A tryptophan set in a helix, near a glycine-rich loop, is the most distinctive residue of the site on this target, an acylphosphatase from Lactobacillaceae.

Target sequence: MRAVTLQASGRVQGVGFRWATKVAADKCGVNGIVRNLMDGSVFIEAEGEDQRVQVFIDVIKQSPTDFGKVNKLIVNDVEPQNYHNFRITN

The starting design is a helical minibinder of 87 residues: DPPLSPADRAFDEEMLRRFNEAGREARRAEREGPAEAWRVLRRRVRVMSRLAAERGRSDVASLVRSFERFWRRRYVARGLSEEEAAQ

The predicted pose of the binder on its target:
């Protein structure tokens, strides 16, 4: 079990990035949330099996949508929140 | 909440594909100006909104509205008038 937060900066709001993030999470089998932050970045919580979480991080780093671009990705290991699905919370 | 069903996953993937197509076609149509690009974009958005509503997916409907707002803002910045934006 690994839990992380991700903060993605770049062209990440209003371009389907949150939706593509949810699709990627469901495909990888990780749980958590994704939401927009007021500073224009996207915040993600993701937890699951270590390998699945790493694959998910790699997908986000390369942007999961054609029109998104991740210029900076901050990753922090955190305590699991025990999510049961992956949701867009805003 | 239960895991995503295969049908729900397929719907999510289809909608993402439609988001990407809408953006690509709007960008291509920019050669003809912001009004044409907006018209192309809105046609796709209307379909995506209907699909989300038919599926009872208010979460997807909200994302479609955010997507439309982004592209509207882009074309207003490039000279799209309010009258054109309303069409």
């Amino acid at each position: 079990m690994r839990a992380v937060t991700l903060q993605a900066s770049g062209r990440v709001q209003g371009v389907g990035f949150r939706w593509a993030t949810k699709v990627a999470a469901d495909k990888c089998g990780v749980n958590g949330i994704v939401r927009n932050l007021m500073d224009g970045s996207v915040f993600i919580e993701a937890e699951g099996e270590d390998q699945r979480v790493q694959v998910f991080i790699d997908v986000i780093k390369q942007s999961p949508t054609d029109f998104g671009k991740v210029n900076k990705l901050i990753v922090n290991d955190v305590e699991p929140q025990n999510y049961h699905n992956f949701r867009i919370t805003n | 909440d239960p895991p995503l069903s295969p049908a729900d996953r397929a719907f999510d993937e289809e909608m993402l594909r439609r988001f990407n197509e809408a953006g690509r076609e709007a960008r291509r149509a920019e050669r003809e100006g912001p009004a044409e690009a907006w018209r192309v974009l809105r046609r796709r958005v209307r379909v995506m909104s209907r699909l989300a509503a038919e599926r009872g997916r208010s979460d997807v409907a909200s994302l479609v509205r955010s997507f439309e707002r982004f592209w509207r803002r882009r074309y207003v910045a490039r000279g799209l008038s309010e009258e054109e934006a309303a069409q």

All the structures and binding effects here come from calculation rather than experiment. The starting design, which the model cannot place reliably on the target, serves as the best design so far until a mutant beats it.

## Mutant 1: R24V/F70A

R24V/F70A is a poorer predicted binder than the start, and is dropped. It removes a charge from the binder's first helix and an aromatic ring from its third. Neither design has a trustworthy pose, so contacts cannot explain the difference.

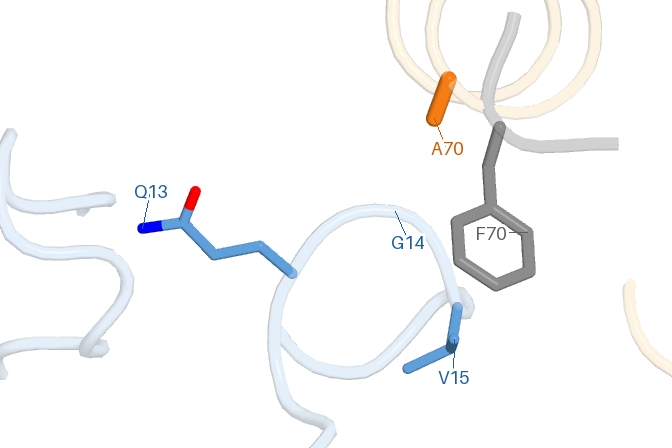
F70A beside target Gln13, Gly14 and Val15, with the old side chain gray, the new one orange and target residues blue. These views use one predicted model apiece and draw its polar contacts as dashes; some don't hold up in repeat predictions, and the text doesn't count them.

## Mutant 2: L4Y/D12L

With L4Y/D12L, the modelled interaction gets weaker, so the start stays. The binder gains a ring in its opening loop and trades an acid for a hydrophobic side chain in helix 1, but its placement remains too uncertain to interpret.

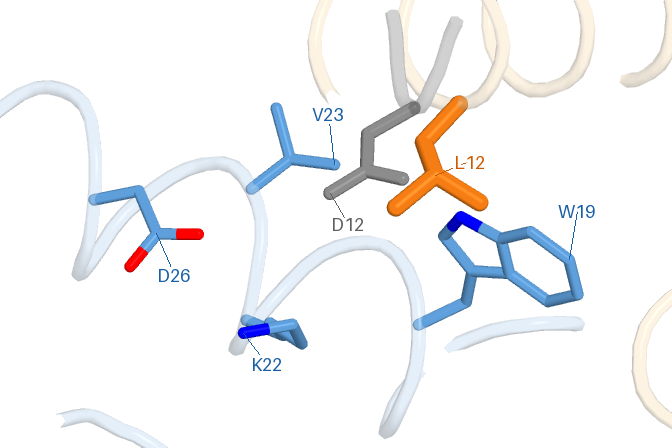
D12L with target Trp19, Lys22, Val23 and Asp26.

## Mutant 3: D1T/L4H

D1T/L4H leaves predicted binding about the same and is not kept. Both edits lie in the binder's opening loop, where Thr1 finds no lasting partner and His4 only grazes target Asn85.

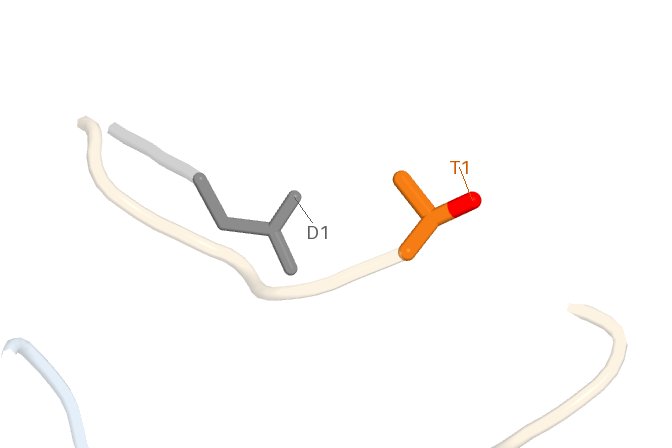
D1T, with the old binder laid onto the new pose and no target residue near enough to draw.

## Mutant 4: F19L/L63M

F19L/L63M is expected to be a stronger binder and becomes the best design so far. The complex now has a credible pose. Met63, in binder helix 3, rests against target Trp19, while Leu19, in helix 1, brushes target Val15, Gly16 and Thr65. Flexible methionine may mould to the indole ring, and the smaller leucine may let the helix settle, but this mutant cannot separate the two effects.

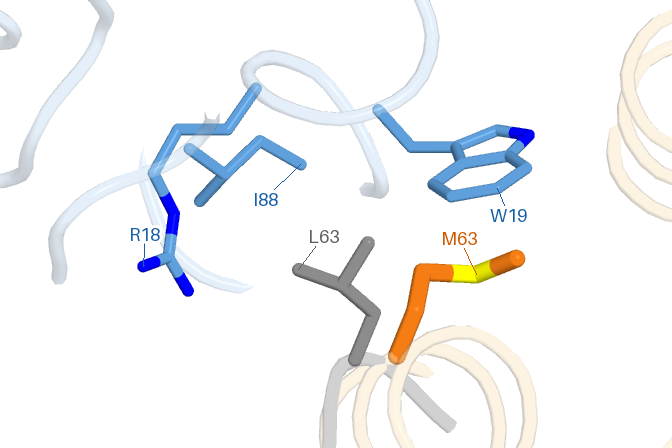
L63M with target Arg18, Trp19 and Ile88.

## Mutant 5: R57G/D59E

R57G/D59E gives a poorer predicted binder and is set aside. Binder Arg57, in a loop, and Asp59, in helix 3, both skim target Trp19. After the edits, Gly57 has no stable contact and the longer Glu59 reaches target Ile88. Elsewhere, binder Asn20 loses its hydrogen bond to the backbone of target Asp66, binder Arg27 leaves target Phe67, and the binder's own Phe67 leaves target Val15. These losses probably outweigh the new contact.

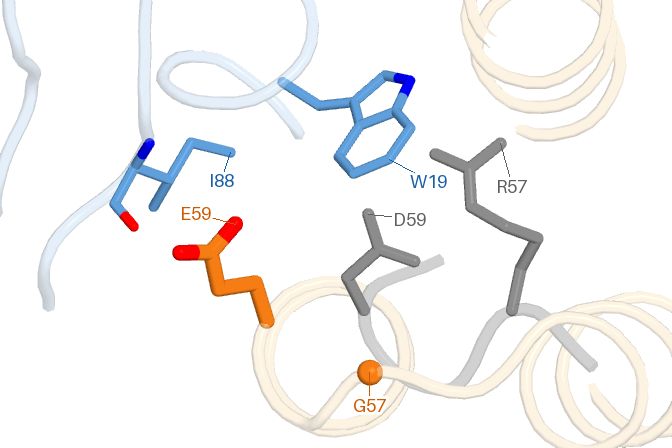
D59E and R57G with target Trp19 and Ile88.

## Mutant 6: N20D

The modelled interaction gets weaker with N20D, so asparagine stays. From binder helix 1, Asn20 hydrogen-bonds to target Thr65 and the backbone of target Asp66; with aspartate, the pose becomes uncertain. Aspartate has nearly the same shape, but it lacks the amide's hydrogen-bond donor and would bring a negative charge up to an acidic residue. Either could account for the loss.

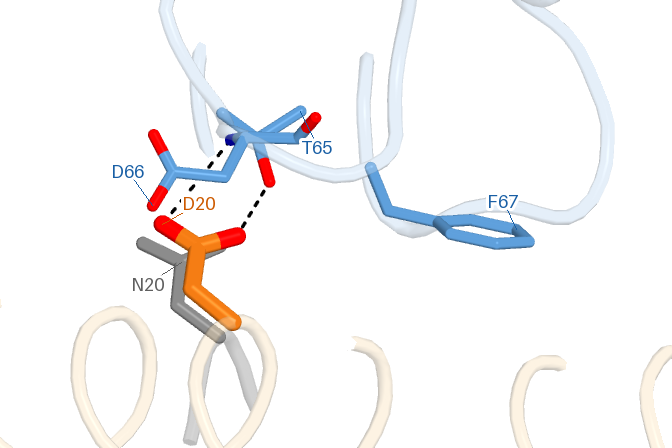
N20D with target Thr65, Asp66 and Phe67.

## Mutant 7: L16M

L16M is expected to be a far weaker binder and is discarded. Leu16, in binder helix 1, nestles against Trp19, Ala20 and Val23 on the target helix, whereas the methionine version cannot be placed with confidence. Both side chains are hydrophobic, so the patch seems to need leucine's compact, branched shape.

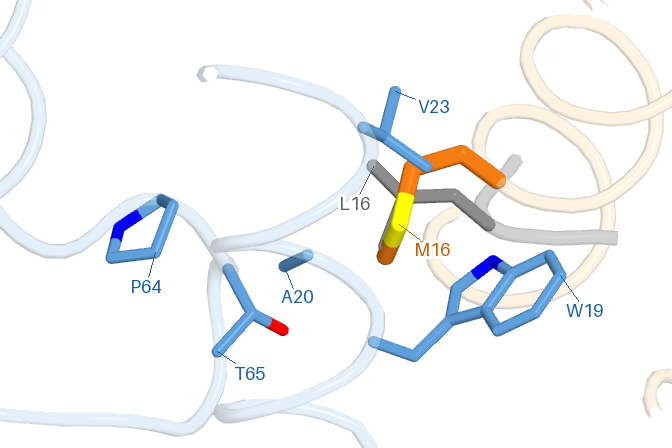
L16M with target Trp19, Ala20, Val23, Pro64 and Thr65.

## Mutant 8: F70I

F70I is a poorer predicted binder and is not carried forward. Phe70, in binder helix 3, spans target Arg11, Gly14 and Val15, of which isoleucine keeps only Gly14. Binder Leu19 picks up target Trp19, but binder Phe67 loses target Val15. A broad, flat ring probably covers this stretch better than a branched chain.

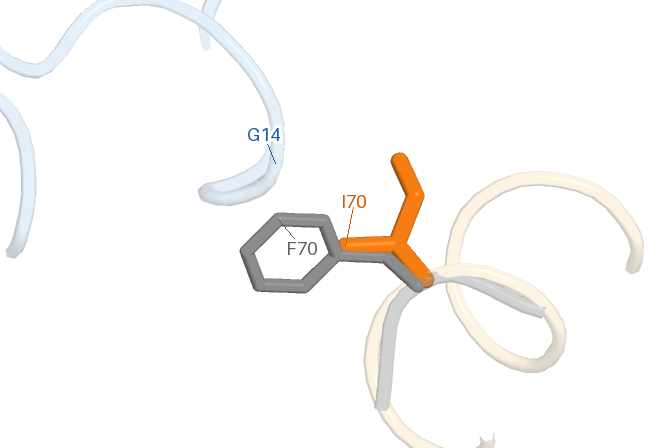
F70I with target Gly14, the old binder laid onto the new pose.

## Mutant 9: F70L

With F70L, the modelled interaction again gets weaker, and Phe70 stays. Leucine also holds only target Gly14, and a new contact between binder Leu4 and target Asp26 does not compensate. Two differently branched aliphatic residues lose the same partners, which points to the reach of the ring as what matters.

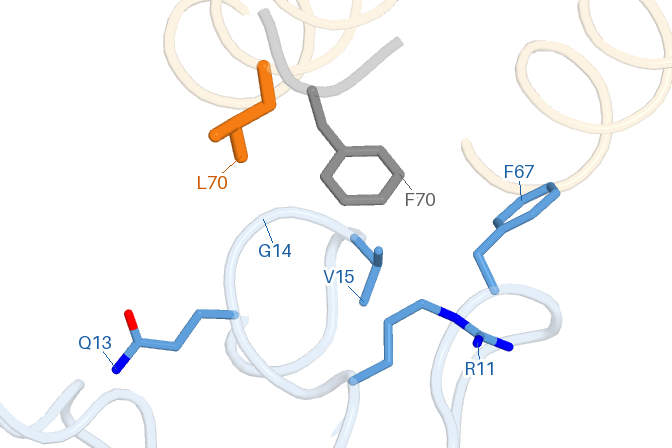
F70L with target Arg11, Gln13, Gly14, Val15 and Phe67.

## Mutant 10: D12N

D12N yields a better predicted binder and joins the best design so far. Asp12, in binder helix 1, forms a salt bridge with target Lys22 but also lies near the like charge of target Asp26. Asparagine gives up the bridge and escapes the repulsion, while keeping both the packing and the backbone hydrogen bond with target Trp19. Binder Asp1 also gains a hydrogen bond to target Asn85.

A neutral, polar residue seems to suit this spot between opposite charges. Leucine removed the charge too, without benefit, but it came with L4Y in a design with no settled pose.

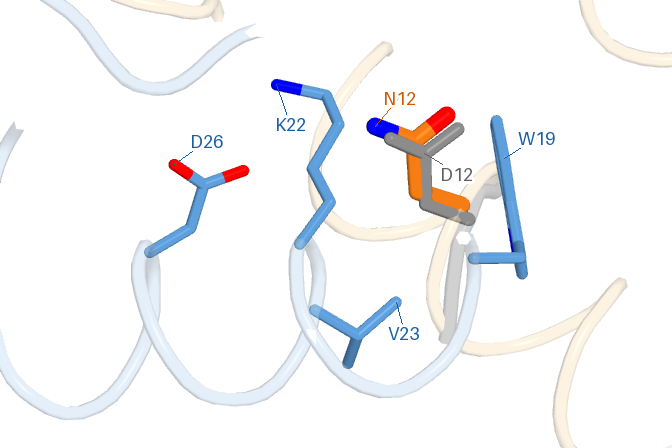
D12N with target Trp19, Lys22, Val23 and Asp26.

## Mutant 11: F67V

The modelled interaction gets stronger with F67V, and the edit is kept. In binder helix 3, Phe67 leans on target Val15, while valine only lightly meets target Gly14, Val15, Gly16 and Phe67. The gains appear in helix 1: binder Asn12, Met15 and Leu19 now contact target Val23, Trp19 and Phe67, respectively. In exchange, Asn12 loses its backbone hydrogen bond and binder Leu16 slips off target Ala20 and Val23. Removing bulk may let the binder sit more favorably overall.

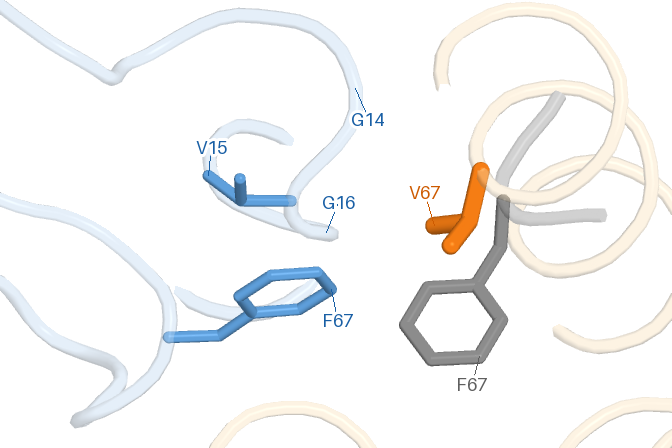
Binder F67V with target Gly14, Val15, Gly16 and Phe67.

## Mutant 12: R24V

R24V, now on its own, is expected to be a weaker binder, so Arg24 stays. Neither residue at this helix 1 position touches the target consistently, and the contacts do not explain the result. Valine's low helix propensity is one possible cause.

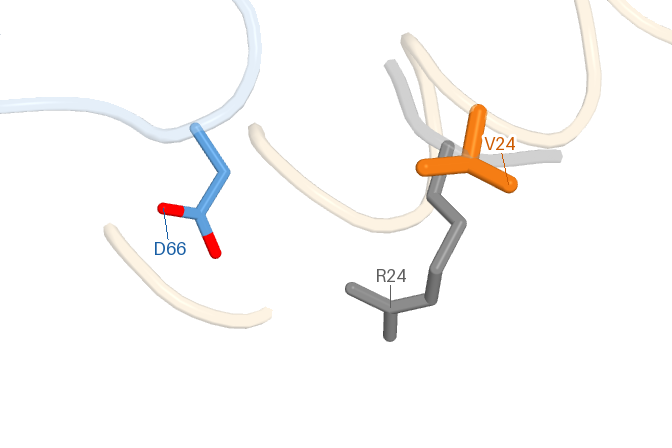
R24V with target Asp66.

## Mutant 13: D59I

D59I makes a much poorer predicted binder and is dropped. In the best design so far, binder Asp59 lies against target Trp19 and hydrogen-bonds to it; isoleucine does neither. Binder Leu16 regains target Ala20 and Val23, and binder Asn20 gains a hydrogen bond to target Thr65, but binder Leu19 and Phe70 lose target Gly16 and Gln13, respectively. A short polar partner for the tryptophan appears valuable here, which would also fit the earlier mutant carrying the longer glutamate.

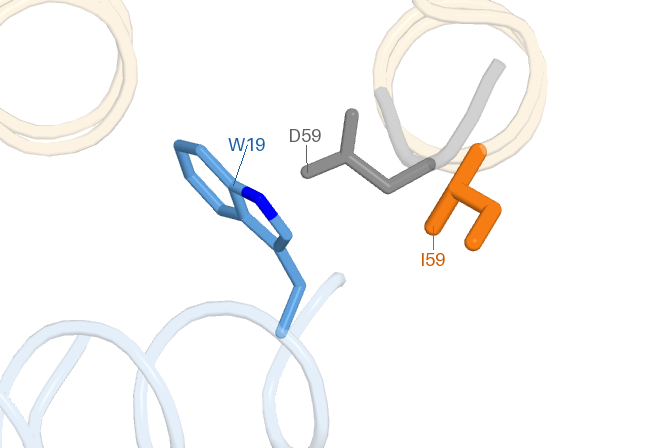
D59I with target Trp19.

## Mutant 14: S66D

S66D is expected to be a stronger binder and is carried forward. Ser66, in binder helix 3, hardly reaches target Arg18, whereas aspartate forms a salt bridge with it. With no other contact changes evident, that charge pairing is the likely reason.

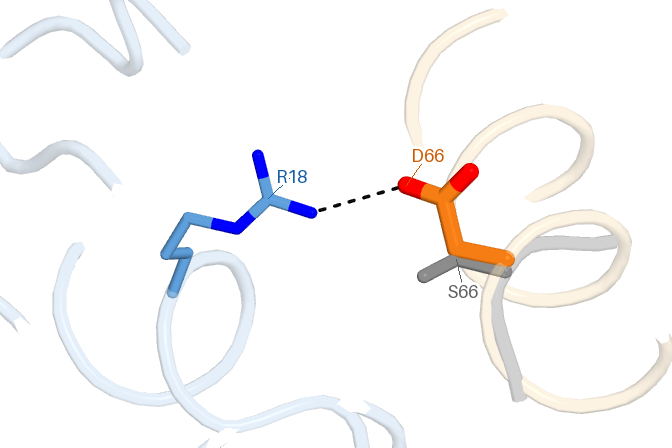
Binder S66D with target Arg18.

## Mutant 15: G23A/W71F

After G23A/W71F, the modelled interaction is essentially unchanged, and neither edit is kept. In binder helix 1, Ala23 meets target Asp66 and Phe67, where glycine only grazed the ring. In helix 3, Phe71 keeps target Phe67 and adds Val15, but lacks the hydrogen bond Trp71 makes to the backbone of target Gly14. Other contacts shift both ways: binder Ala22 gains target Phe67, for instance, while the salt bridge to target Arg18 goes. Added packing and lost polar contacts may roughly cancel.

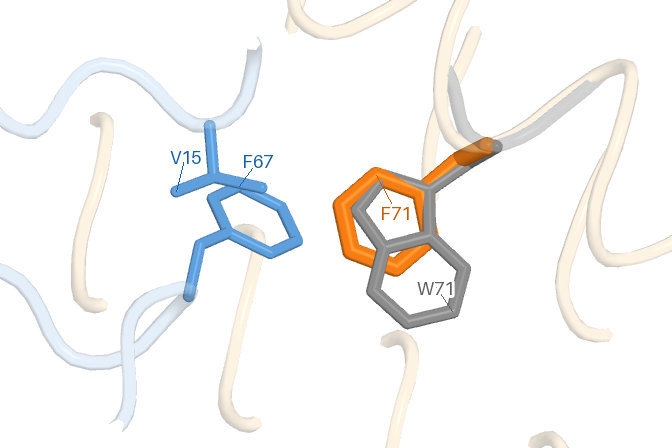
W71F with target Val15 and Phe67, the old binder laid onto the new pose.

## Mutant 16: E21R/A26V

E21R/A26V is a better predicted binder and becomes the best design so far. Both edits are in binder helix 1. Val26 reaches target Phe67, which alanine did not, while position 21 has no persistent target contact before or after. Binder Leu4 settles against target Asp26, binder Arg9 hydrogen-bonds to that residue's backbone, and binder Leu16 trades target Thr65 for Ala20. Binder Asp1 loses its packing against target Asn85, and binder Asp66 its salt bridge. The new hydrophobic contact is the simplest explanation, though the charge reversal may contribute.

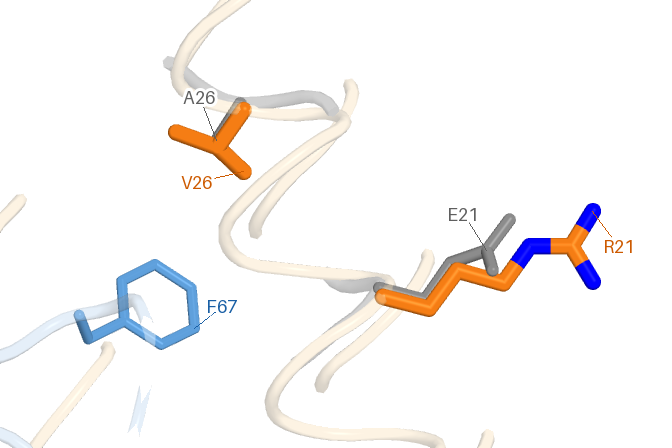
A26V and E21R with target Phe67, the old binder laid onto the new pose.

## Mutant 17: L19F

With L19F, which restores the starting residue, the modelled interaction gets far weaker, so leucine stays. Binder Leu19 sits against target Phe67. Phenylalanine keeps that contact and adds target Val15, Gly16 and Thr65, but binder Ala22 comes away from target Phe67. The ring may act as a wedge, touching more while spoiling the fit around it. This suggests that F19L contributed to the gain in mutant 4.

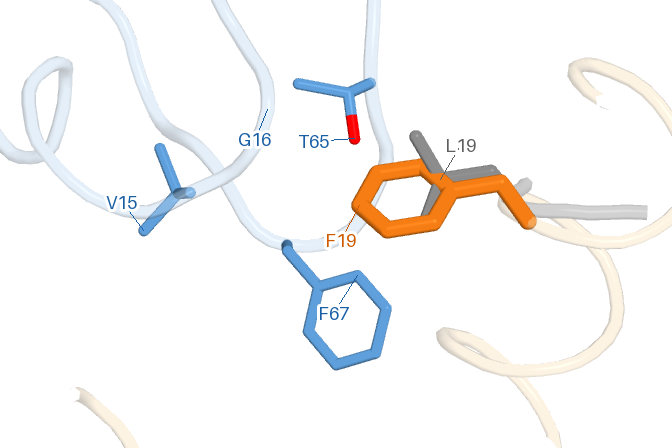
L19F with target Val15, Gly16, Thr65 and Phe67.

## The final design

The best design overall is mutant 16, which carries D12N/F19L/E21R/A26V/L63M/S66D/F67V. It is a far better predicted binder than the start, with a confidently modelled interface.

Final sequence: DPPLSPADRAFNEEMLRRLNRAGREVRRAEREGPAEAWRVLRRRVRVMSRLAAERGRSDVASMVRDVERFWRRRYVARGLSEEEAAQ

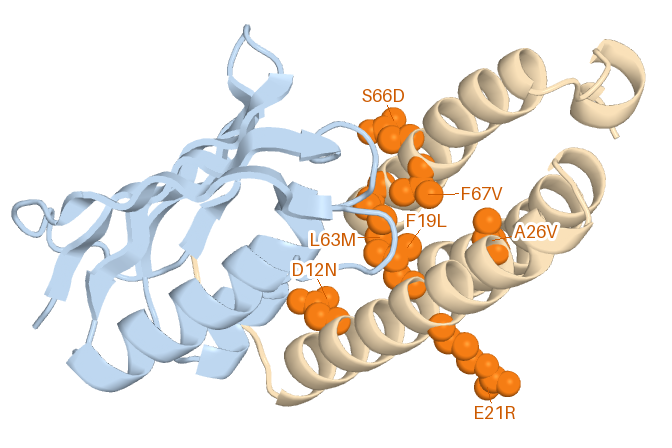
The whole final complex, with the target pale blue, the binder pale orange and side chains that differ from the start as orange spheres.

## What this target wants

The predictions favor hydrophobic packing around two target rings. Target Trp19 is surrounded by binder Asn12, Met15, Leu16, Val60 and Met63, and target Phe67 by binder Leu19, Ala22, Val26, Leu41, Val67 and Trp71. Shape appears to matter more than bulk: leucine is preferred to methionine at binder position 16 and to phenylalanine at 19, and valine to phenylalanine at 67. Position 70, however, does best with a ring that covers target Arg11, Gly14 and Val15.

Among the binder's polar positions, the predictions favor neutral amides at 12 and 20, near target Asp26 and Asp66. They also favor aspartate at 59 and 66, although their contacts with target Trp19 and Arg18 do not persist in the final model. The things to avoid are acids facing the target's acids, isoleucine at 59, an aliphatic residue at 70, and valine in place of Arg24, even though that arginine has no steady partner on the target.